# Designing a nanobody against a bacterial corrinoid adenosyltransferase

The target is a bacterial corrinoid adenosyltransferase, an enzyme that attaches an adenosyl group to the cobalt of vitamin B12 and its relatives.

Target sequence: MTKKDKVMTRGGDKGETSLVDGSRIAKSSLRVNAYGTVDELNSVLGLVRCENLPDGLNDKILQLQNELFDLGCELATPAESAMAKNIPNVRQQQVDLLEQWLQETNDQLEPAGTFVLPGGSRASAALHLARTVTRRCERQLVALVESGEQINPCCLKFLNRLSDLCFVWARQCNDNGRSDVRWQPGPHIDD

Starting nanobody: QVQLQESGGGLEQPGGSLRLSCATSGVTVSNAIMGWYRQAPGKQRELVATFSFRGKGNYADFVEGRFTISRDNAKNTVYLQMNGLRPEDTAVYYCHAAGLGGGSLEWLHYWGQGTQVTVSS

Predicted complex (target, then binder):
Amino acid sequence: MTKKDKVMTRGGDKGETSLVDGSRIAKSSLRVNAYGTVDELNSVLGLVRCENLPDGLNDKILQLQNELFDLGCELATPAESAMAKNIPNVRQQQVDLLEQWLQETNDQLEPAGTFVLPGGSRASAALHLARTVTRRCERQLVALVESGEQINPCCLKFLNRLSDLCFVWARQCNDNGRSDVRWQPGPHIDD
Amino acid sequence: QVQLQESGGGLEQPGGSLRLSCATSGVTVSNAIMGWYRQAPGKQRELVATFSFRGKGNYADFVEGRFTISRDNAKNTVYLQMNGLRPEDTAVYYCHAAGLGGGSLEWLHYWGQGTQVTVSS
Repeated sequence: MTKKDKVMTRGGDKGETSLVDGSRIAKSSLRVNAYGTVDELNSVLGLVRCENLPDGLNDKILQLQNELFDLGCELATPAESAMAKNIPNVRQQQVDLLEQWLQETNDQLEPAGTFVLPGGSRASAALHLARTVTRRCERQLVALVESGEQINPCCLKFLNRLSDLCFVWARQCNDNGRSDVRWQPGPHIDD
Repeated sequence: QVQLQESGGGLEQPGGSLRLSCATSGVTVSNAIMGWYRQAPGKQRELVATFSFRGKGNYADFVEGRFTISRDNAKNTVYLQMNGLRPEDTAVYYCHAAGLGGGSLEWLHYWGQGTQVTVSS
């Protein structure tokens, strides 16, 4: 037998999936929606890493991809599960690092002056997509919390900071904002 | 294909020791949550120990410090060192792996065939 990872399971053919403890849950549940969208966000960050990025940004995004994988596993693990001790959890120090990166990046940007449209460089466009998917993750995590599930508060803080970070990184990838695409209200409206 | 093969079970006296091994292929033991479960006749299968991604052992309360789970990444093998054996430890011991498949957060669960541990009363 060769050492190969399994890629096809068929366990999901009836609209269910397995959690870390072997329990089955509907794919339409709030929990699956939450961590499924974190997985989508991570895929979008993978697309960002395919682009030409400022020095050091690729490595930071790779670090975030690992942390988002951990966050997804944490969301997939009910707090009362016997397996919860085996899953890494998001910590305040990770949130603090995002805040630090946010401040450092923002300090180098040109003032925006007006609203920016998603676009410009390919990297900026992809980061704006990541920003909006992160906001959807945040909404779905809030829904999961409101349903009564016990969720580590650092998960929501992390996602909240990450959406802002994606915004400033998108601007960084547009020559620190100098090549941002600016909103021009009603450009085809005759007065 | 994932395969988990237990060995090291046997008959032991109260207070004795055994070391169980789980040779694993098809999943990397450092990329899965590895564990040991046991099932005595007429009882439900119960968790004995797990080994987290970060290499931390977690144990059921009844272990009371007597067992140690460990991992050898180079041999792709997980162990359960069982000391201070008691008659109530008599059971079939199963190796378990919980790993991610399909590139998503779907957990796949794999079990070995089990190895019998018998502690004389």

The site combines the target's N-terminal region, including K6, T9 and the stretch from T17 to R24, with helical residues such as D39, F69 and C73 and the segment from A82 to P88. Numbering is sequential along each chain, with no antibody scheme applied.

All structures and binding outcomes here are computational predictions, and none was measured experimentally. In the starting model, the nanobody's CDR3 lay against the target's S18 to G22 and F69, while CDR1 and CDR2 gathered around the target's N86. Each trial was made from, and compared with, the parent, meaning the best design up to that point.

## Trial 1: position 33

I to V at position 33 ranked lower than the parent. This CDR1 isoleucine had rested against the target's M83 and N86, and the variant could not be placed reliably. Valine is just one carbon smaller, so the fit may depend on isoleucine's particular reach.

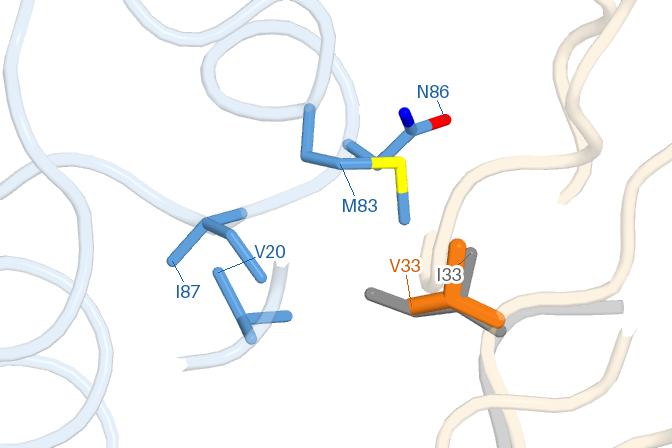
I to V at position 33 near the target's M83 and N86, with the old side chain gray, the new one orange and target residues blue. In every panel, a dashed line is a polar contact in that particular model; the text follows the consensus of the predictions, so the two can differ.

## Trial 2: position 107

Predicted binding was weaker with W to L at position 107. In CDR3, W107 had paired its backbone with the target's S18 and laid its ring against L19, V20, C73 and I87. No dependable pose emerged for leucine, which probably cannot cover such a broad nonpolar patch.

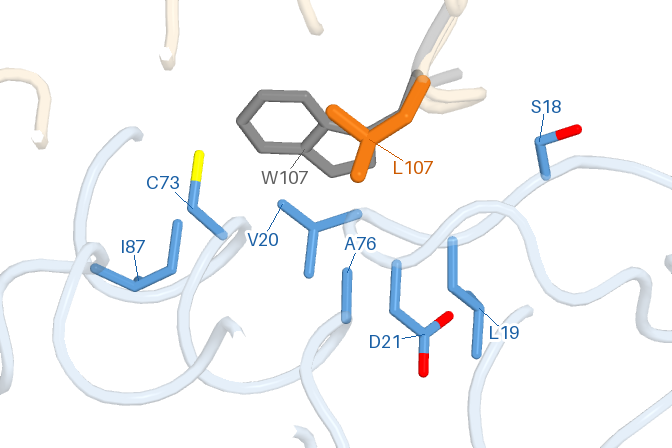
W to L at position 107 near the target's L19, V20, C73 and I87, with the variant superimposed on the parent's pose.

## Trial 3: positions 100 and 104

L to Y at position 100 with S to K at position 104 ranked lower. In the parent's CDR3, L100 had contacted the target's F69, and S104 had only grazed D39. Both replacements are bulkier and may have crowded the loop, but the variant's placement was too uncertain to tell.

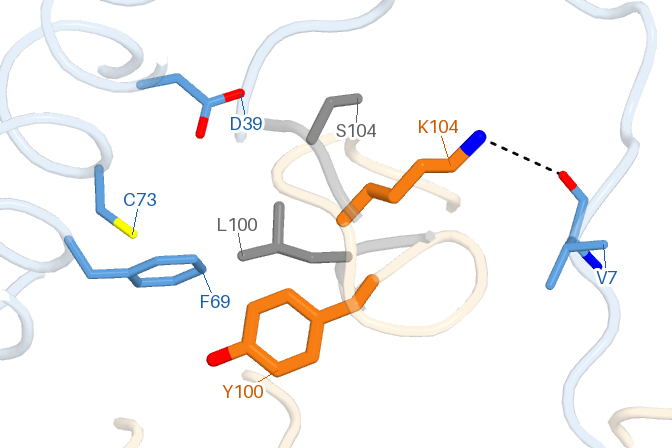
L to Y at position 100 and S to K at position 104, near the target's D39 and F69.

## Trial 4: positions 50 and 106

Combining T to V at position 50 with E to T at position 106 weakened predicted binding. The binder's T50, in CDR2, had hydrogen-bonded to the target's N86, and E106, in CDR3, to the target's T9. Valine lacks a hydroxyl and threonine lacks glutamate's length and charge, so either could explain why no convincing complex formed in the model.

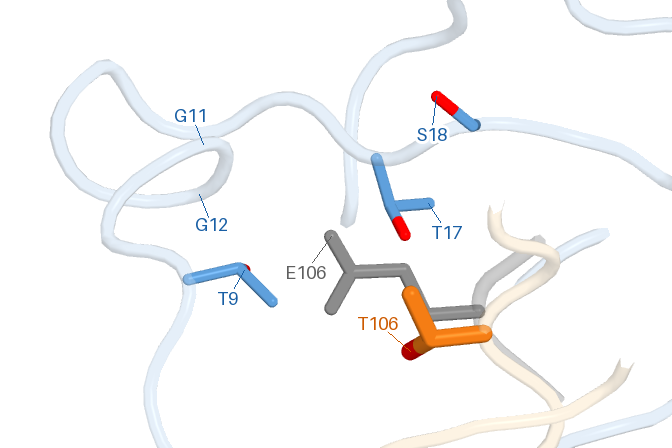
E to T at position 106, near the target's T9, T17 and S18.

## Trial 5: positions 26 and 58

G to K at position 26 and N to W at position 58 together lowered the ranking. G26 in CDR1 had made no consistent contact, whereas N58 in CDR2 had leaned on the target's K85 and hydrogen-bonded to N86. Tryptophan may suit that polar spot poorly, though the pose was unresolved and the lysine could also have contributed.

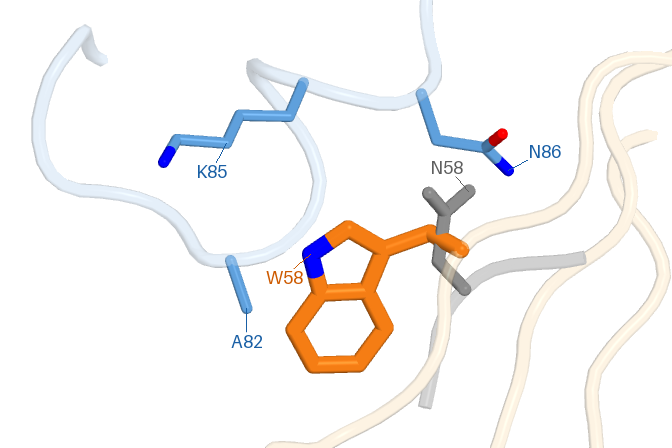
N to W at position 58, near the target's A82, K85 and N86.

## Trial 6: positions 54, 100 and 102

R to W at position 54, L to P at position 100 and G to M at position 102 gave stronger predicted binding, and this design became the parent. R54 in CDR2 had sat near the target's R91, a pairing of like charges; tryptophan removed it and settled against the target's I87 and P88. In CDR3, proline kept the contact with F69, and methionine reached the target's D5 where glycine had held nothing steadily. Less repulsion and more buried surface plausibly helped, although the individual contributions were not separated.

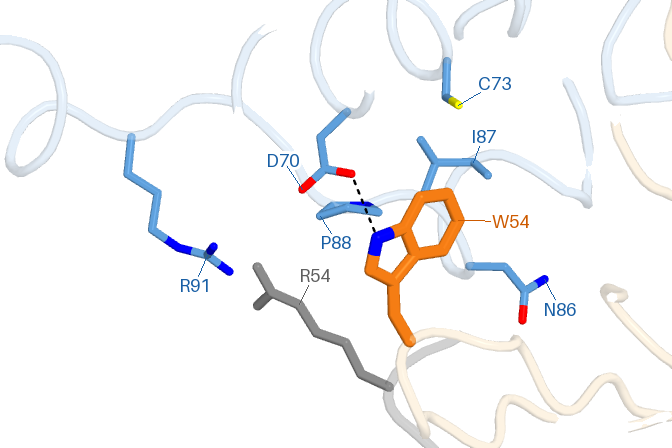
R to W at position 54, near the target's I87, P88 and R91.

## Trial 7: positions 53, 100 and 109

The design carrying F to M at position 53, P to L at position 100 and H to N at position 109 ranked higher and was carried forward. Neither side chain at 53 engaged the target consistently, and the restored leucine touched F69 as proline had. H109 in CDR3 had hydrogen-bonded to the target backbone at L19 and G22; asparagine bonded at V20 instead.

In CDR2, S52 and K56 gained hydrogen bonds to the target's N86, while N58 lost its own. This rearrangement may have mattered, but it could not be assigned to one mutation.

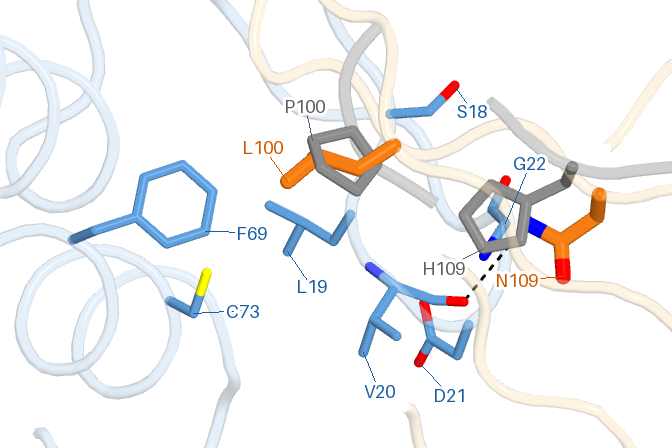
H to N at position 109 and P to L at position 100, near the target's V20, G22 and F69.

## Trial 8: positions 26, 33 and 105

With G to F at position 26, I to K at position 33 and L to M at position 105, predicted binding was much weaker. G26 had lacked a regular partner, I33 had touched the target's N86, and L105 in CDR3 had lain against D39 and F69. The variant found no trustworthy pose. Burying a charge in isoleucine's place is one possible cause among the three changes.

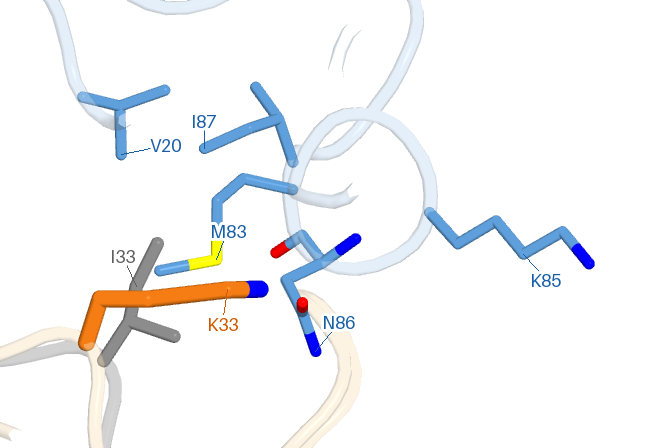
I to K at position 33 near the target's M83 and N86, with the variant overlaid on the parent's pose.

## Trial 9: positions 28, 50 and 106

T to V at position 28, T to I at position 50 and E to L at position 106 ranked far lower. T28 in CDR1 had merely brushed the target's K3, but T50 had hydrogen-bonded to N86, and E106 had bonded to T9 and S18 and formed a salt bridge with R24. Nonpolar side chains cannot make these interactions, which may be why the binder's position became uncertain.

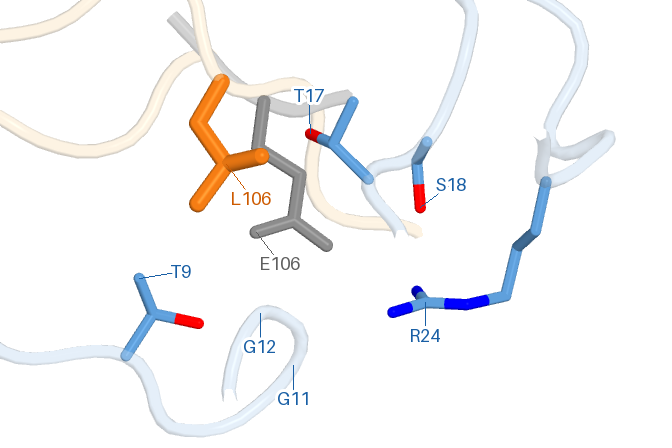
E to L at position 106, near the target's T9, S18 and R24.

## Trial 10: position 102

M to E at position 102 weakened predicted binding sharply. Methionine had rested on the target's D5, while glutamate found no lasting partner, perhaps because the two acids repelled each other. The pose shifted, and the binder's S52 and K56 lost their hydrogen bonds to the target's N86. A change in CDR3 had thus disturbed CDR2 as well.

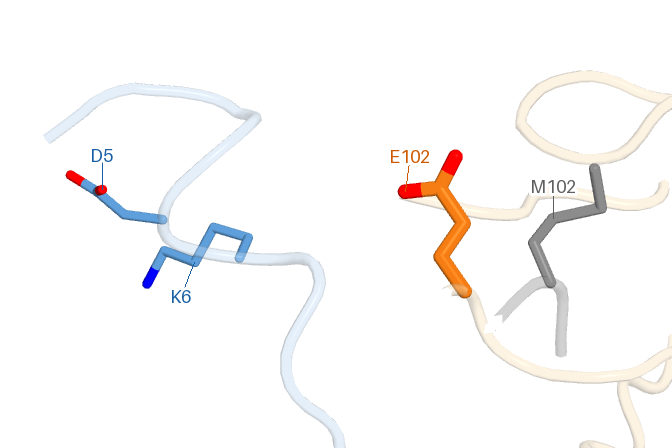
M to E at position 102, near the target's D5 and K6.

## Trial 11: positions 26 and 108

The ranking fell steeply with G to R at position 26 and L to K at position 108. The arginine only skimmed the target's K4. L108 in CDR3 had contacted the target's K6 and T9; lysine hydrogen-bonded to T9 but left K6, and the binder's E106 lost its own bond to T9. Adding positive charge beside this lysine-rich stretch of the target may have been the problem.

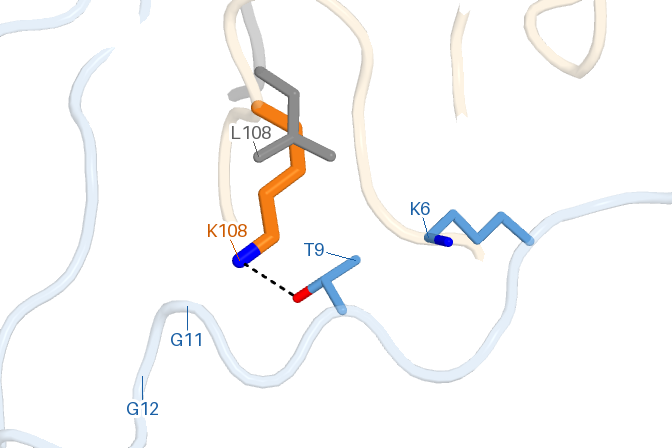
L to K at position 108, near the target's K6 and T9.

## Trial 12: positions 50 and 109

T to L at position 50 plus N to I at position 109 ranked much lower. The binder's T50 had hydrogen-bonded to the target's N86, and N109 to the backbone of V20. Neither new side chain can offer such a bond, a likely reason that the model gave no reliable arrangement.

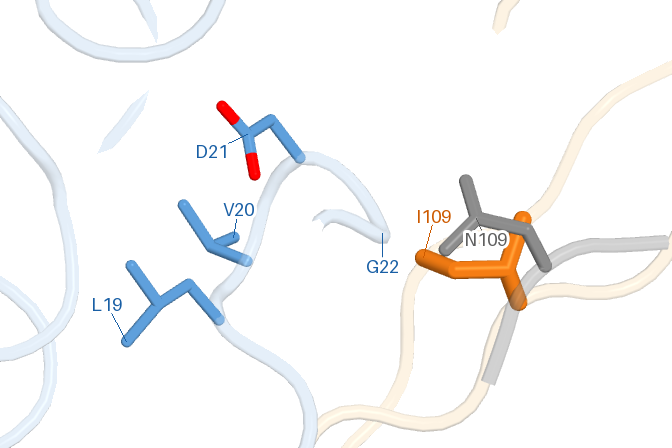
N to I at position 109, near the target's V20 and G22.

## Trial 13: position 99

Predicted binding was stronger after G to E at position 99, making this the new parent. Glycine at this CDR3 position had had no steady partner, and glutamate made only marginal contact with the target's K6, while the binder's L105 lost touch with F69. These contacts hardly explain the gain, though attraction to the target's lysine-rich N-terminus is plausible.

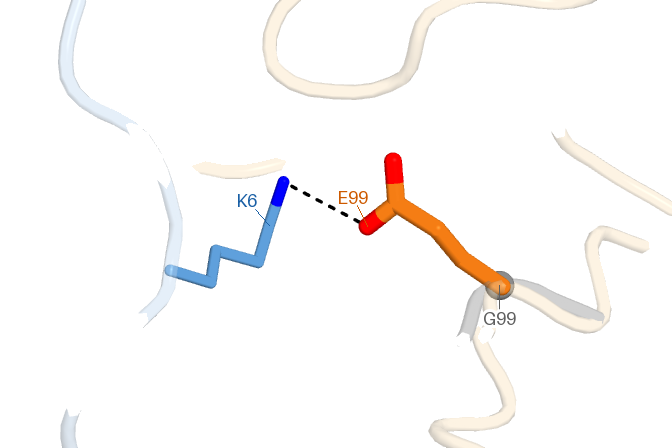
G to E at position 99, near the target's K6.

## Trial 14: positions 28, 50 and 56

T to E at position 28, T to L at position 50 and K to Y at position 56 made predicted binding far weaker. E28 turned a glancing contact with the target's K3 into a salt bridge. However, L50 lay against M83 and N86 without threonine's hydrogen bond, and Y56 kept hold of N86 but gave up lysine's contacts with I87 and P88. The binder's S52 and N109 also lost bonds to the target backbone. These losses apparently outweighed the new charge pair.

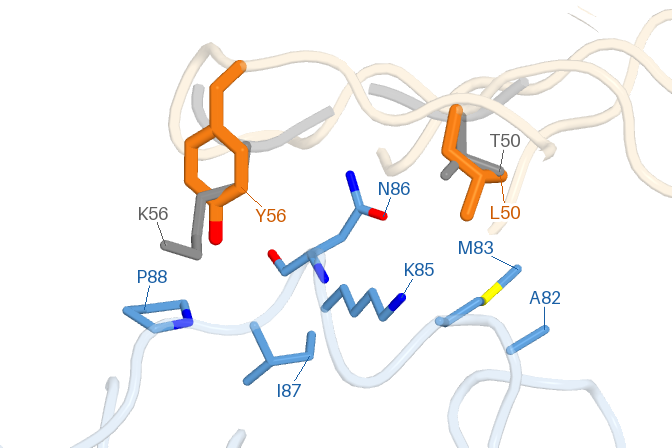
K to Y at position 56 and T to L at position 50, near the target's M83, N86, I87 and P88.

## Trial 15: position 50

On its own, T to V at position 50 ranked far below the parent. Valine still touched the target's N86 but could not hydrogen-bond to it, and the binder's I33 and K56 stopped packing against that residue. New contacts elsewhere did not compensate. Because valine and threonine are nearly the same shape, this trial pointed to the hydroxyl as the important feature.

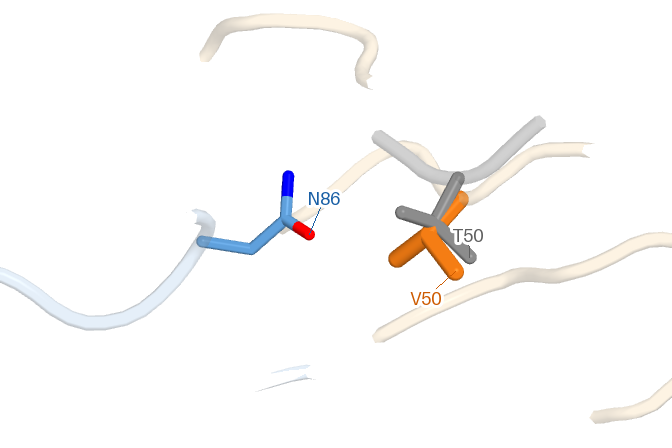
T to V at position 50, beside the target's N86.

## Trial 16: positions 57 and 96

G to D at position 57 with H to F at position 96 ranked higher and replaced the parent. Position 57 in CDR2 stayed peripheral, going from a light touch on the target's N86 to light touches on K85 and N86. At the base of CDR3, phenylalanine pressed against the target's M83, which histidine had scarcely reached. The binder's T50 and N58 gained hydrogen bonds to N86, and framework residue L47 met the target's A82. An aromatic ring suits methionine, but the aspartate may share the credit.

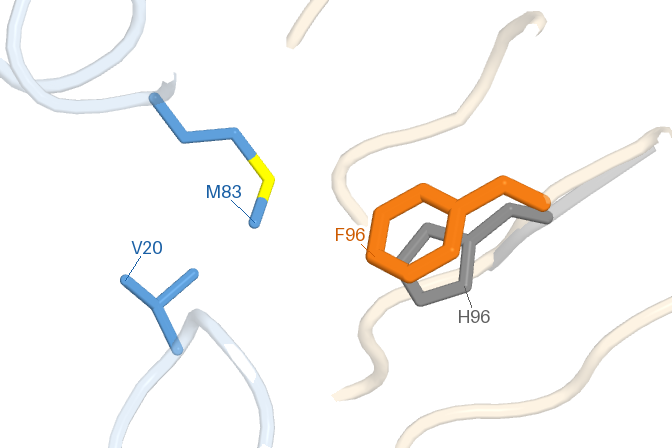
H to F at position 96, near the target's V20 and M83.

## Trial 17: positions 50, 58 and 105

T to S at position 50, N to D at position 58 and L to A at position 105 produced weaker predicted binding. Serine retained the side-chain hydrogen bond to the target's N86, but the bond from the binder's backbone was lost. D58 still touched the target's K85 while dropping asparagine's bonds to A82 and N86, possibly because aspartate cannot donate them. Alanine fell short of D39 and F69, both of which leucine had reached. Any of these losses could have contributed.

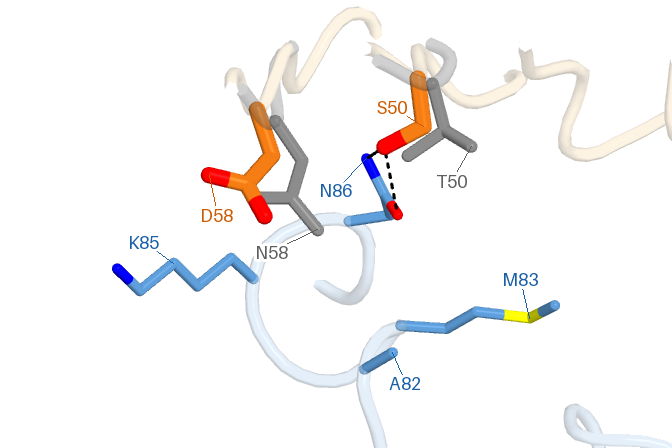
N to D at position 58 and T to S at position 50, near the target's A82, K85 and N86.

## Trial 18: positions 31, 104 and 108

N to R at position 31, S to G at position 104 and L to V at position 108 left the ranking essentially unchanged, so the parent was kept. R31 in CDR1 formed a salt bridge with the target's D5, where asparagine had had no regular contact. Position 104 remained unengaged, and valine only grazed the target's T9, on which leucine had rested. The binder's E99 also lost a salt bridge it made with K6 in the parent, so gains and losses may have cancelled.

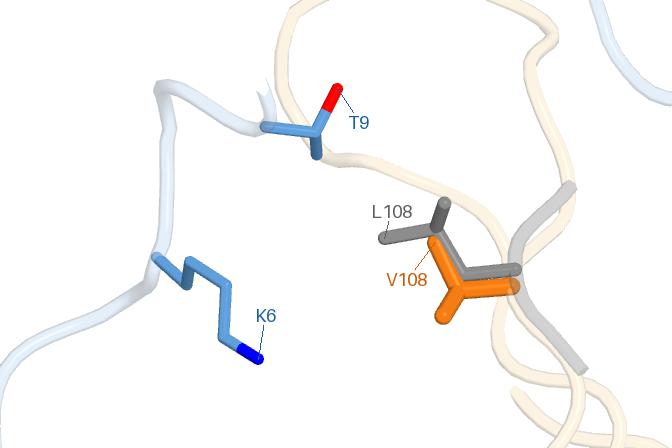
L to V at position 108, near the target's K6 and T9.

## The final design

The best design came from trial 16. It ranked far higher than the start and had a confidently predicted interface. It differed from the starting nanobody by M53, W54, D57, F96, E99, M102 and N109.

Final sequence: QVQLQESGGGLEQPGGSLRLSCATSGVTVSNAIMGWYRQAPGKQRELVATFSMWGKDNYADFVEGRFTISRDNAKNTVYLQMNGLRPEDTAVYYCFAAELGMGSLEWLNYWGQGTQVTVSS

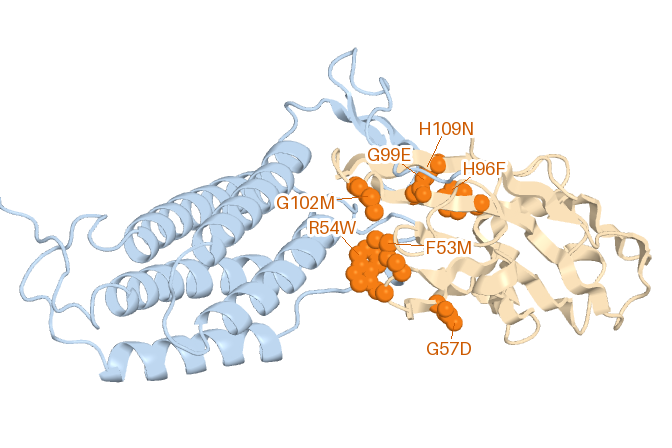
The whole final complex, with the target pale blue, the binder pale orange and side chains that differ from the start shown as orange spheres.

## What this target wants from a binder

The predictions favor a polar network around the target's N86, supplied by the binder's T50, S52, K56 and N58. Threonine at 50 had particularly direct support, since valine alone was very costly. Around that network they favor nonpolar packing, with I33 and F96 on the target's M83 and W54 against C73, I87 and P88, although W54 and F96 were each introduced alongside other mutations.

In CDR3, the models prefer a large aromatic at 107 over the target's L19 and V20, nonpolar side chains at 100 and 105 against F69, and methionine at 102 beside D5. They also favor glutamates at 99 and 106, facing the target's K6 and R24, and a hydrogen-bonding side chain at 109 for the backbone from V20 to G22.

The predictions argue against shrinking I33 or W107, removing the hydroxyl at 50, or placing an acid at 102. Less directly, they discourage stripping polarity from 106 or 109 and adding positive charge at 26 or 108. A new salt bridge did not secure a higher ranking when established contacts were lost along with it.